Side-chain swaps in a minibinder against an archaeal NusB/RsmB/TIM44 domain-containing protein

The starting design was a 69-residue, three-helix minibinder that lay across an archaeal NusB/RsmB/TIM44 domain-containing protein. All structures and binding outcomes here were computed, and none was measured.

Target sequence: MNDEDLVRILTNAGLAQFGDSLLNFAYSIALTETTGRPRGTKVQDKILADAAARAGLRKRLPRRVGRGDVANSLEALLGHVWLQKMITLEEIVSCLRLESPDHSKNFSILAEVALSKLRKQS

Starting design: DFEELVAALLRNGSSEAIREFEEALRRYLEREIEEVGEDSEEEIIRKFARFHRRVWRVYRKAAREKDSQ

The two are predicted to dock like this:
Amino acid sequence: MNDEDLVRILTNAGLAQFGDSLLNFAYSIALTETTGRPRGTKVQDKILADAAARAGLRKRLPRRVGRGDVANSLEALLGHVWLQKMITLEEIVSCLRLESPDHSKNFSILAEVALSKLRKQS
Amino acid sequence: DFEELVAALLRNGSSEAIREFEEALRRYLEREIEEVGEDSEEEIIRKFARFHRRVWRVYRKAAREKDSQ
Repeated sequence: MNDEDLVRILTNAGLAQFGDSLLNFAYSIALTETTGRPRGTKVQDKILADAAARAGLRKRLPRRVGRGDVANSLEALLGHVWLQKMITLEEIVSCLRLESPDHSKNFSILAEVALSKLRKQS
Repeated sequence: DFEELVAALLRNGSSEAIREFEEALRRYLEREIEEVGEDSEEEIIRKFARFHRRVWRVYRKAAREKDSQ
């Protein structure tokens, strides 16, 4: 996959909307297991934007984007790779179950897994 | 149908519960793609986002009700 295709994915609003729902689901499942009580929680944009930056996604975006656009890029990335069947929901939840209380780190690892899947695509 | 799968996820996030939920979700997507033919990726994404948002509301409601018990 070339840089132009990656930027197209990272800036796709529809993929970001889908990825938002997907990640909120996976995050809530992981938190429910970790805390032992039911959770239905949305992921904060701050967490996702920090994770996207740590994974190098911000460097791929236009320079004049805001925090919300950076967060959306991670959502769009995950939405894309899940729709392409490159990653499973179980894999996503496993990344988010990591014992680290730093949720941004967990999401950055997930983003790196997703980027690795795209580099291996045929 | 998804209400039972969501209930299983809320009891525990076992690998089996997650896989069953994902299989149901992907099966639903395949039917939606087949029904509309080979419409644009964006139309499929929009349908999926709407459906997933409904399932998310079911999950959230069930989580609140279980937590209040």

Binder helix 2 ran past the target's Trp82, Leu89 and Glu90, while helix 3 covered the target's Phe18 and Phe25 and reached its Arg37–Thr41 loop. Each round altered the template, the best design so far. Swapped residues are always the binder's, and the partners they touch are the target's.

1. I18M, F21L and K66Q changed side chains that touched Ile29, Leu89, Glu90 and Val93 (Ile18), Phe25 and Leu89 (Phe21), and Pro38 (Lys66). Predicted binding was reduced. Gln66 kept its contact, but Met18 lost Ile29 and Leu21 lost Leu89, suggesting a looser fit on this hydrophobic patch.

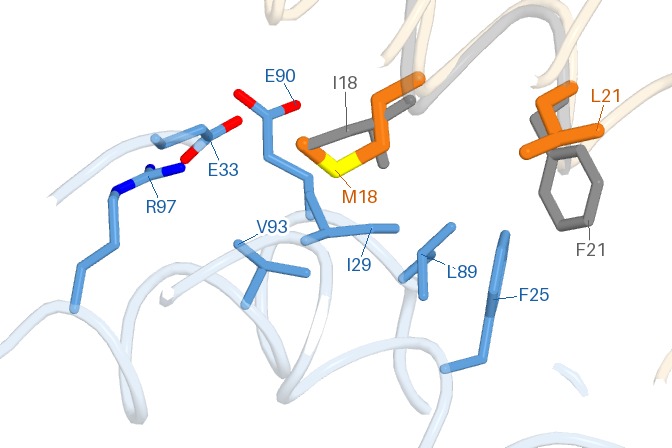
I18M and F21L near target Phe25, Ile29 and Leu89, with old side chains gray, new ones orange and target residues blue. Throughout, dashed lines are the polar contacts of just the one model drawn; the text goes by what most predictions agree on, which may be fewer bonds.

2. L25G and L29Y replaced two leucines resting on Trp82, and E41D a residue with no stable partner. The variant was predicted to bind far worse. It had no reliable placement; glycine may have both uncovered the tryptophan and destabilized helix 2.

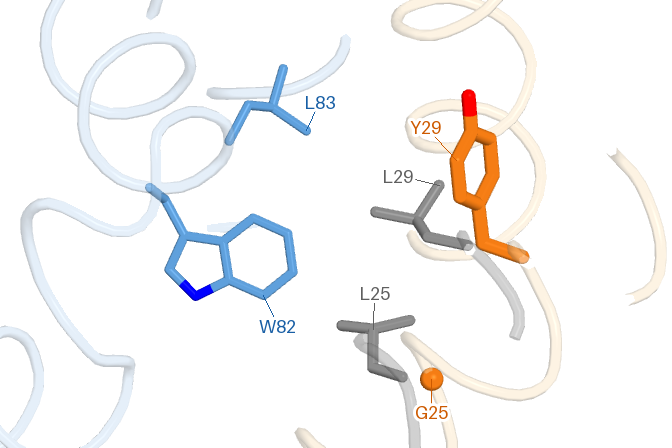
L29Y and L25G beside target Trp82 and Leu83.

3. L9I altered helix 1's contact with Ile29, and I45M helix 3's with Gly14 and Leu83. Predicted binding was unchanged. Ile9 added Phe25 and Met45 traded Leu83 for Leu15, apparently exchanging one nonpolar fit for an equivalent one.

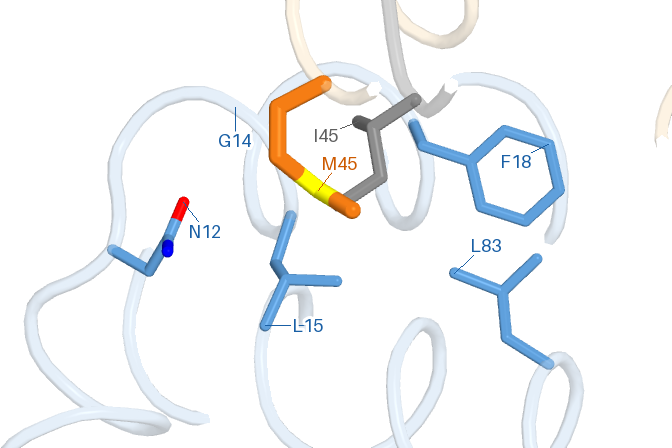
I45M near target Gly14, Leu15 and Leu83.

4. S15M replaced a serine hydrogen-bonded to Glu90, and E22Q a glutamate bonded to Trp82 and the Leu89 backbone. Predicted affinity fell sharply. The complex could not be modelled with confidence, so the cause was unclear, though methionine could not have supplied serine's bond.

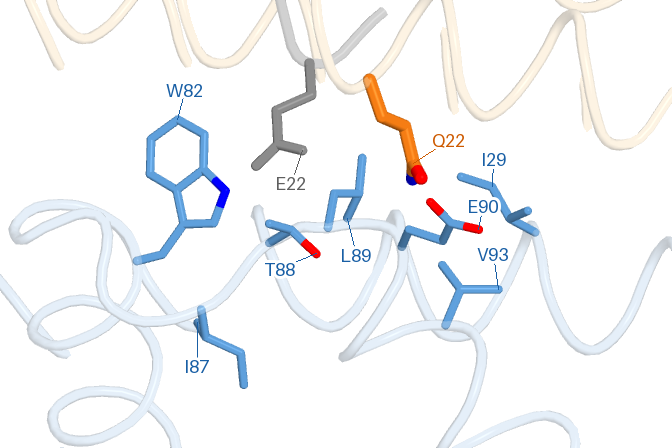
E22Q, overlaid on the template's pose, near target Trp82 and Leu89.

5. S14N, R26V and L29F changed a loop serine grazing Glu33, an arginine bonded to the Trp82 and Ile87 backbones, and a leucine against Trp82. This was expected to be a weaker binder. Its position was uncertain; valine, a poor helix former with no side-chain donor, was one plausible cause.

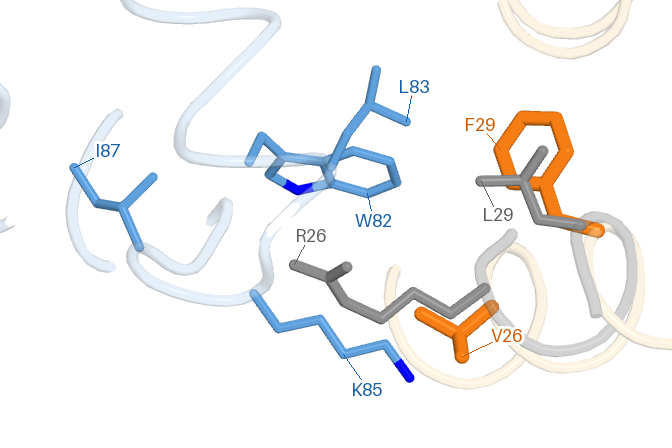
R26V and L29F near target Trp82, Lys85 and Ile87.

6. E22K and R26S altered both residues hydrogen-bonded to Trp82, while E41Y changed one without a lasting contact. Predicted binding was greatly reduced. No dependable pose emerged, but lysine cannot accept the hydrogen bonds that Glu22 did, which may have mattered.

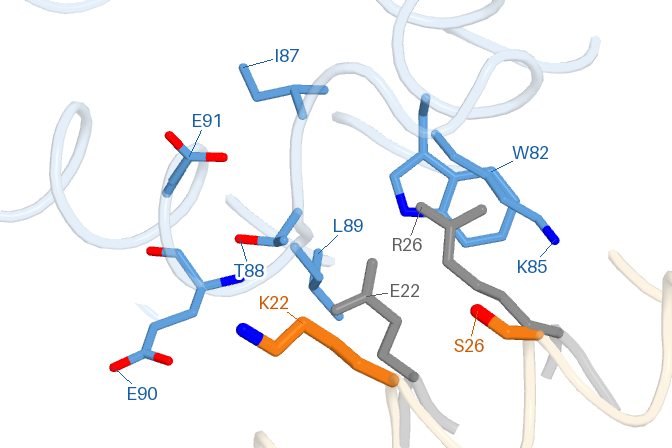
E22K and R26S, overlaid on the template's pose, near target Trp82 and Leu89.

7. F48M and H52M replaced helix 3 rings that lay against Phe18 and Trp82, and against Ser21 and Phe25, respectively. Predicted affinity increased greatly, and the variant became the template. Met48 touched Phe18 and Leu83, Met52 touched Phe18, Ser21 and Leu22, and the binder's Ala49 also reached Phe18. Flexible nonpolar chains probably fitted around that ring better, though neither swap was tested alone.

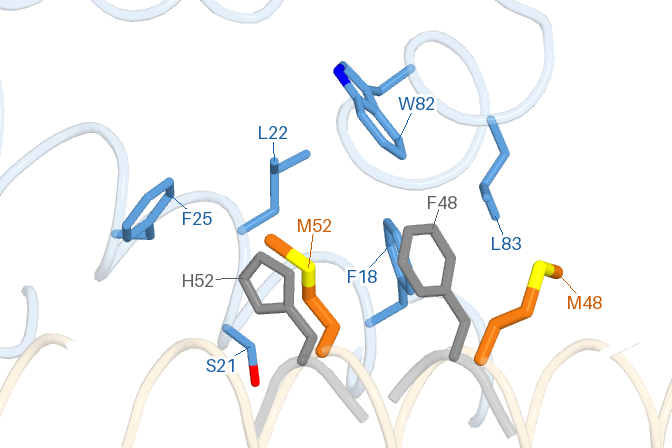
H52M and F48M among target Phe18, Ser21, Leu22 and Leu83.

8. G13R, R26Q and W56F changed a glycine whose backbone bonded to Glu33, the arginine at Trp82 and Lys85, and a tryptophan spanning Ser21, Asn24, Phe25, Ser28, Gly40 and Thr41. Predicted affinity held level. Arg13 formed a salt bridge with Glu33, Gln26 kept only Trp82, and Phe56 met Asn24, Phe25 and Lys42. Gains and losses may have cancelled.

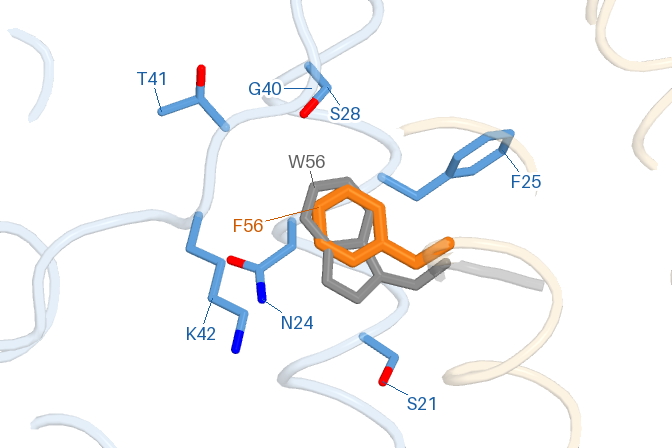
W56F near target Asn24, Phe25 and Lys42.

9. L9Q, W56S and D67E replaced a leucine on Phe25 and Ile29, the same broad tryptophan, and an aspartate paired with Arg37. The result was expected to be a much weaker binder. Gln9 lost Phe25, Ser56 only bonded to the Ser21 backbone, and Glu67 lost the salt bridge. Uncovering hydrophobic Phe25 probably contributed.

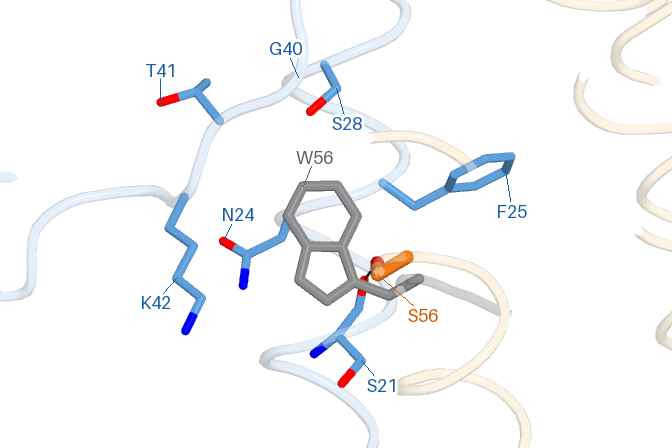
W56S near target Ser21, Asn24 and Phe25.

10. I45N, M52L and W56F ran along helix 3, whose old residues touched Gly14 and Leu15 (Ile45), Phe18, Ser21 and Leu22 (Met52), and the area around Phe25 (Trp56). Predicted binding stayed about the same. Asn45 and Leu52 kept their partners, Leu52 added Phe25, and Phe56 held Asn24 and Phe25, so the hydrophobic cover apparently survived.

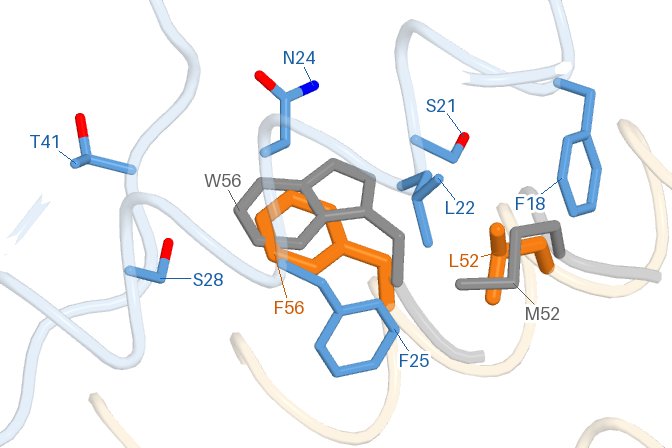
W56F and M52L near target Phe18, Leu22 and Phe25.

11. L29F changed the leucine on Phe18 and Trp82, and Y59F the tyrosine on Phe25, Ser28 and Ile29. The variant was predicted to bind about equally well. Both phenylalanines kept those partners, suggesting that the tyrosine's hydroxyl was dispensable and that Phe29 alone did not explain round 5.

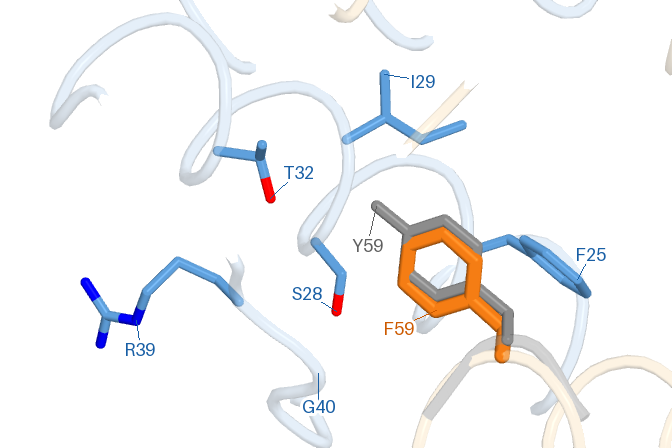
Y59F near target Phe25, Ser28 and Ile29.

12. E22D shortened the glutamate bonded to Trp82 and Leu89, I45T changed the contact with Gly14 and Leu15, and R60H the one with Gly40. Predicted affinity did not shift. Asp22 packed less widely but retained its hydrogen bonds, perhaps the more important feature. Thr45 kept its partners, and His60 bonded to the Gly40 backbone.

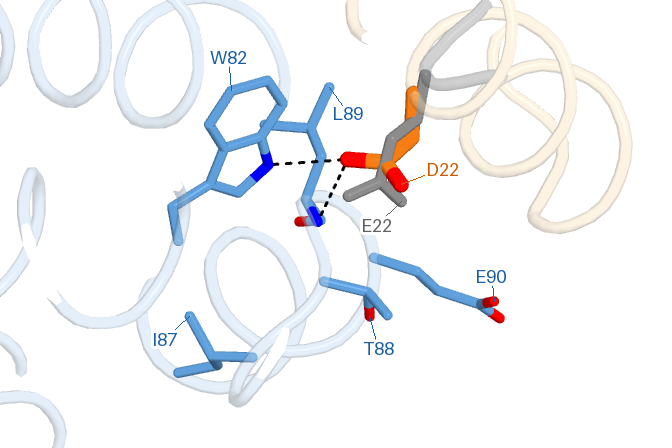
E22D near target Trp82 and Leu89.

13. R19G removed the arginine paired with Glu90, while A49M and A63W enlarged alanines facing Gln17 and Phe18, and Pro38 and Arg39. Predicted affinity decreased steeply. The salt bridge vanished, Met49 added Ser21, Trp63 lay on Arg37 and Pro38, and the binder's Met52 lost Leu22. Lost charge pairing, a weakened helix or crowding could each have been responsible.

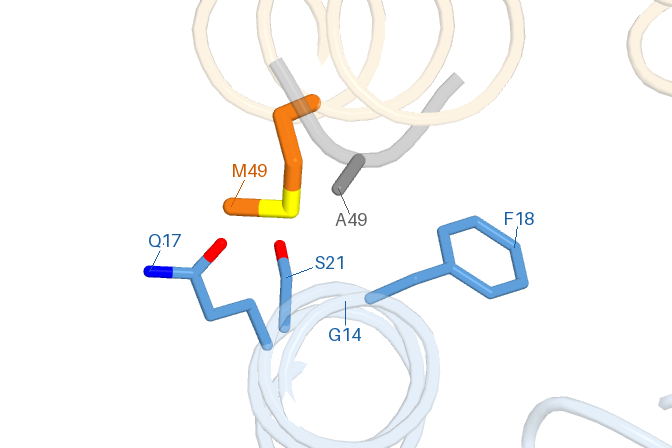
A49M near target Gln17, Phe18 and Ser21.

14. E22Q, L29Q and W56F changed the glutamate at Trp82 and Leu89, the leucine on Phe18 and Trp82, and the tryptophan over Phe25. Predicted binding was improved, making this the new template. Gln22 kept the glutamate's contacts, Gln29 bonded to the Leu83 backbone, and Phe56 touched Asn24, Phe25 and Lys42. The binder's Met52 and Val55 also reached Phe25. The new bond and closer packing may have helped, but no single swap could be credited.

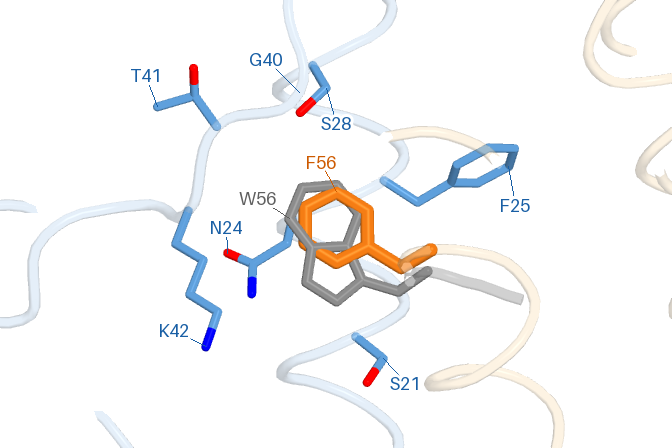
W56F beside target Asn24, Phe25 and Lys42.

15. I18M, F21N and M52V altered hydrophobic contacts with the Ile29–Leu89–Val93 patch, with Phe25, and with the surface running from Phe18 to Phe25, respectively. The variant was predicted to bind much worse. It found no trustworthy pose; polar asparagine and short valine may have left Phe25 poorly covered, and Met18 had also featured in round 1.

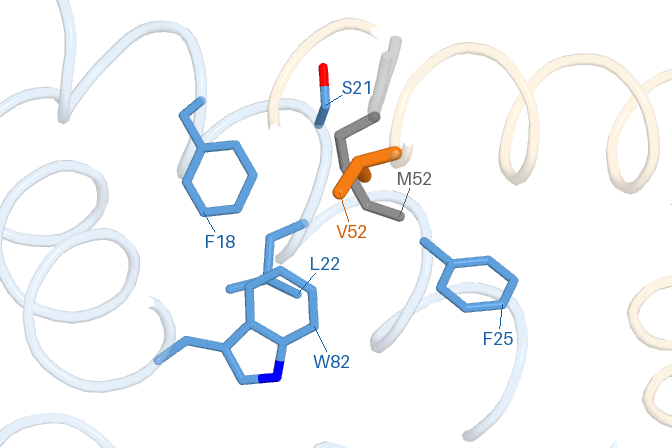
M52V near target Phe18, Leu22 and Phe25.

16. R26Q replaced the arginine bonded to the Trp82 and Ile87 backbones, R31E one with no steady partner, and R53K one skimming Ser21. Predicted binding was essentially unchanged. Gln26 simply rested on Trp82 and the others remained peripheral, implying that those backbone bonds were optional.

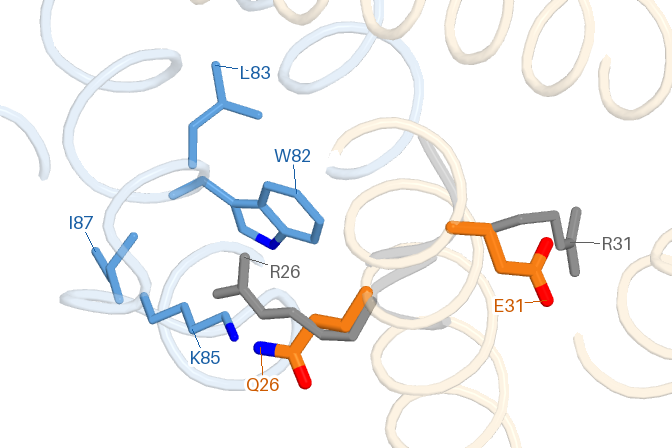
R26Q and R31E, shown with target Trp82, Lys85 and Ile87.

17. G13R, F21M and R60Q changed a glycine brushing Glu33 and Arg97, the phenylalanine on Phe25, and an arginine bonded to the Gly40 backbone near the like-charged Lys42. Predicted affinity was similar. Arg13 touched Thr32 and Glu33, Met21 added Leu89, and Gln60 kept the bond without the charge, so any repulsion had probably been mild.

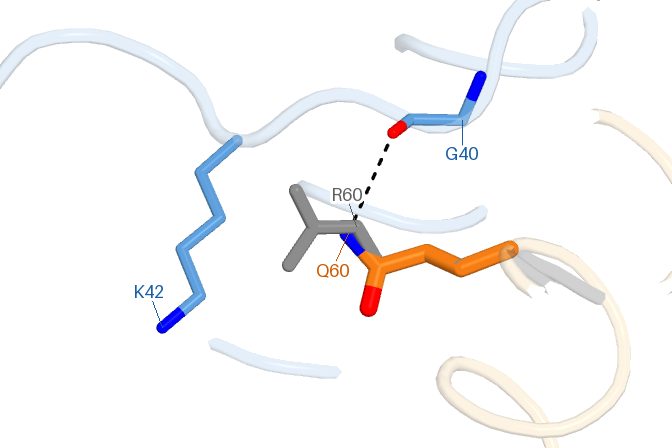
R60Q near target Gly40 and Lys42.

18. F21L, L25I and R53N replaced residues on Phe25, on Trp82 and at the fringe of Ser21, respectively. This was expected to be a comparable binder. Each kept its partner, suggesting that medium-sized hydrophobic chains sufficed at positions 21 and 25.

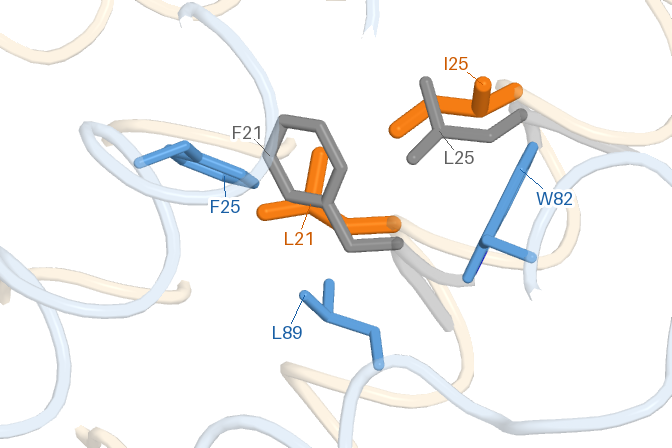
F21L and L25I near target Phe25, Trp82 and Leu89.

19. L9I, S15P and Q22E changed the leucine on Phe25, the serine bonded to Glu90, and the glutamine bonded to Trp82 and Leu89. Predicted binding was unchanged. Ile9 added Ile29, Glu22 kept the hydrogen bonds, and Pro15 merely grazed Glu90. Proline often suits the start of a helix, and its tolerance here suggested that losing the serine's bond did not by itself explain round 4.

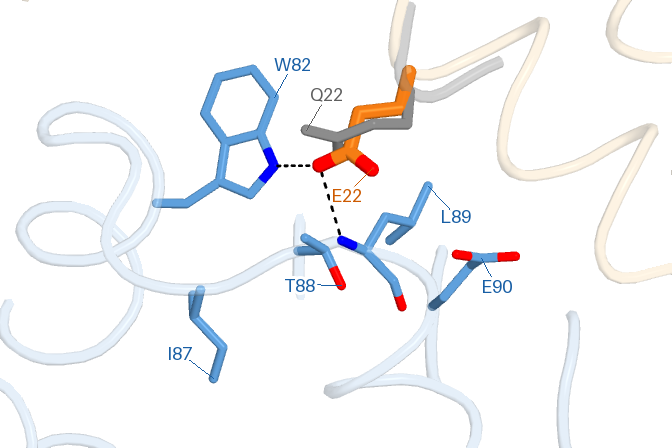
Q22E near target Trp82, Thr88 and Leu89.

The best design came from round 14 and carried E22Q, L29Q, F48M, H52M and W56F. It had a confidently modelled interface and was predicted to bind far better than the starting design.

Final design: DFEELVAALLRNGSSEAIREFQEALRRYQEREIEEVGEDSEEEIIRKMARFMRRVFRVYRKAAREKDSQ

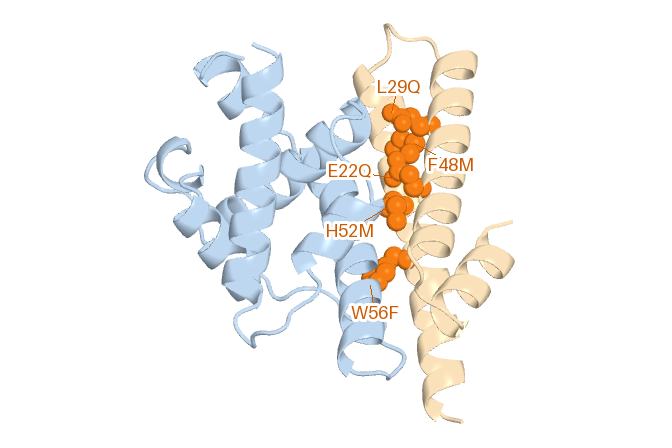
The final complex, with the target pale blue, the binder pale orange and side chains differing from the start as orange spheres.

The predictions favored nonpolar cover over the target's Phe18, Leu22 and Phe25. On the binder, that meant methionine at 48, methionine or leucine at 52, an aromatic ring at 56 and 59, and phenylalanine, leucine or methionine at 21. Isoleucine remained the preferred residue at 18, facing the target's Leu89 and Val93.

Around the target's Trp82, the predictions favored a hydrogen-bond acceptor at binder position 22 (glutamine, glutamate or aspartate), leucine or isoleucine at 25, and arginine or glutamine at 26. Glutamine at 29 could reach the target's Leu83 backbone. The binder's Arg19 and Asp67 retained salt bridges to the target's Glu90 and Arg37, while binder positions 13, 45, 53 and 60 tolerated variety.

The predictions disfavored designs with glycine in helix 2, methionine at 18, asparagine at 21, lysine at 22, short side chains at 26, 52 or 56, or added bulk at 49 and 63. Those swaps all came in combinations, so each remains a suspect rather than a demonstrated cause.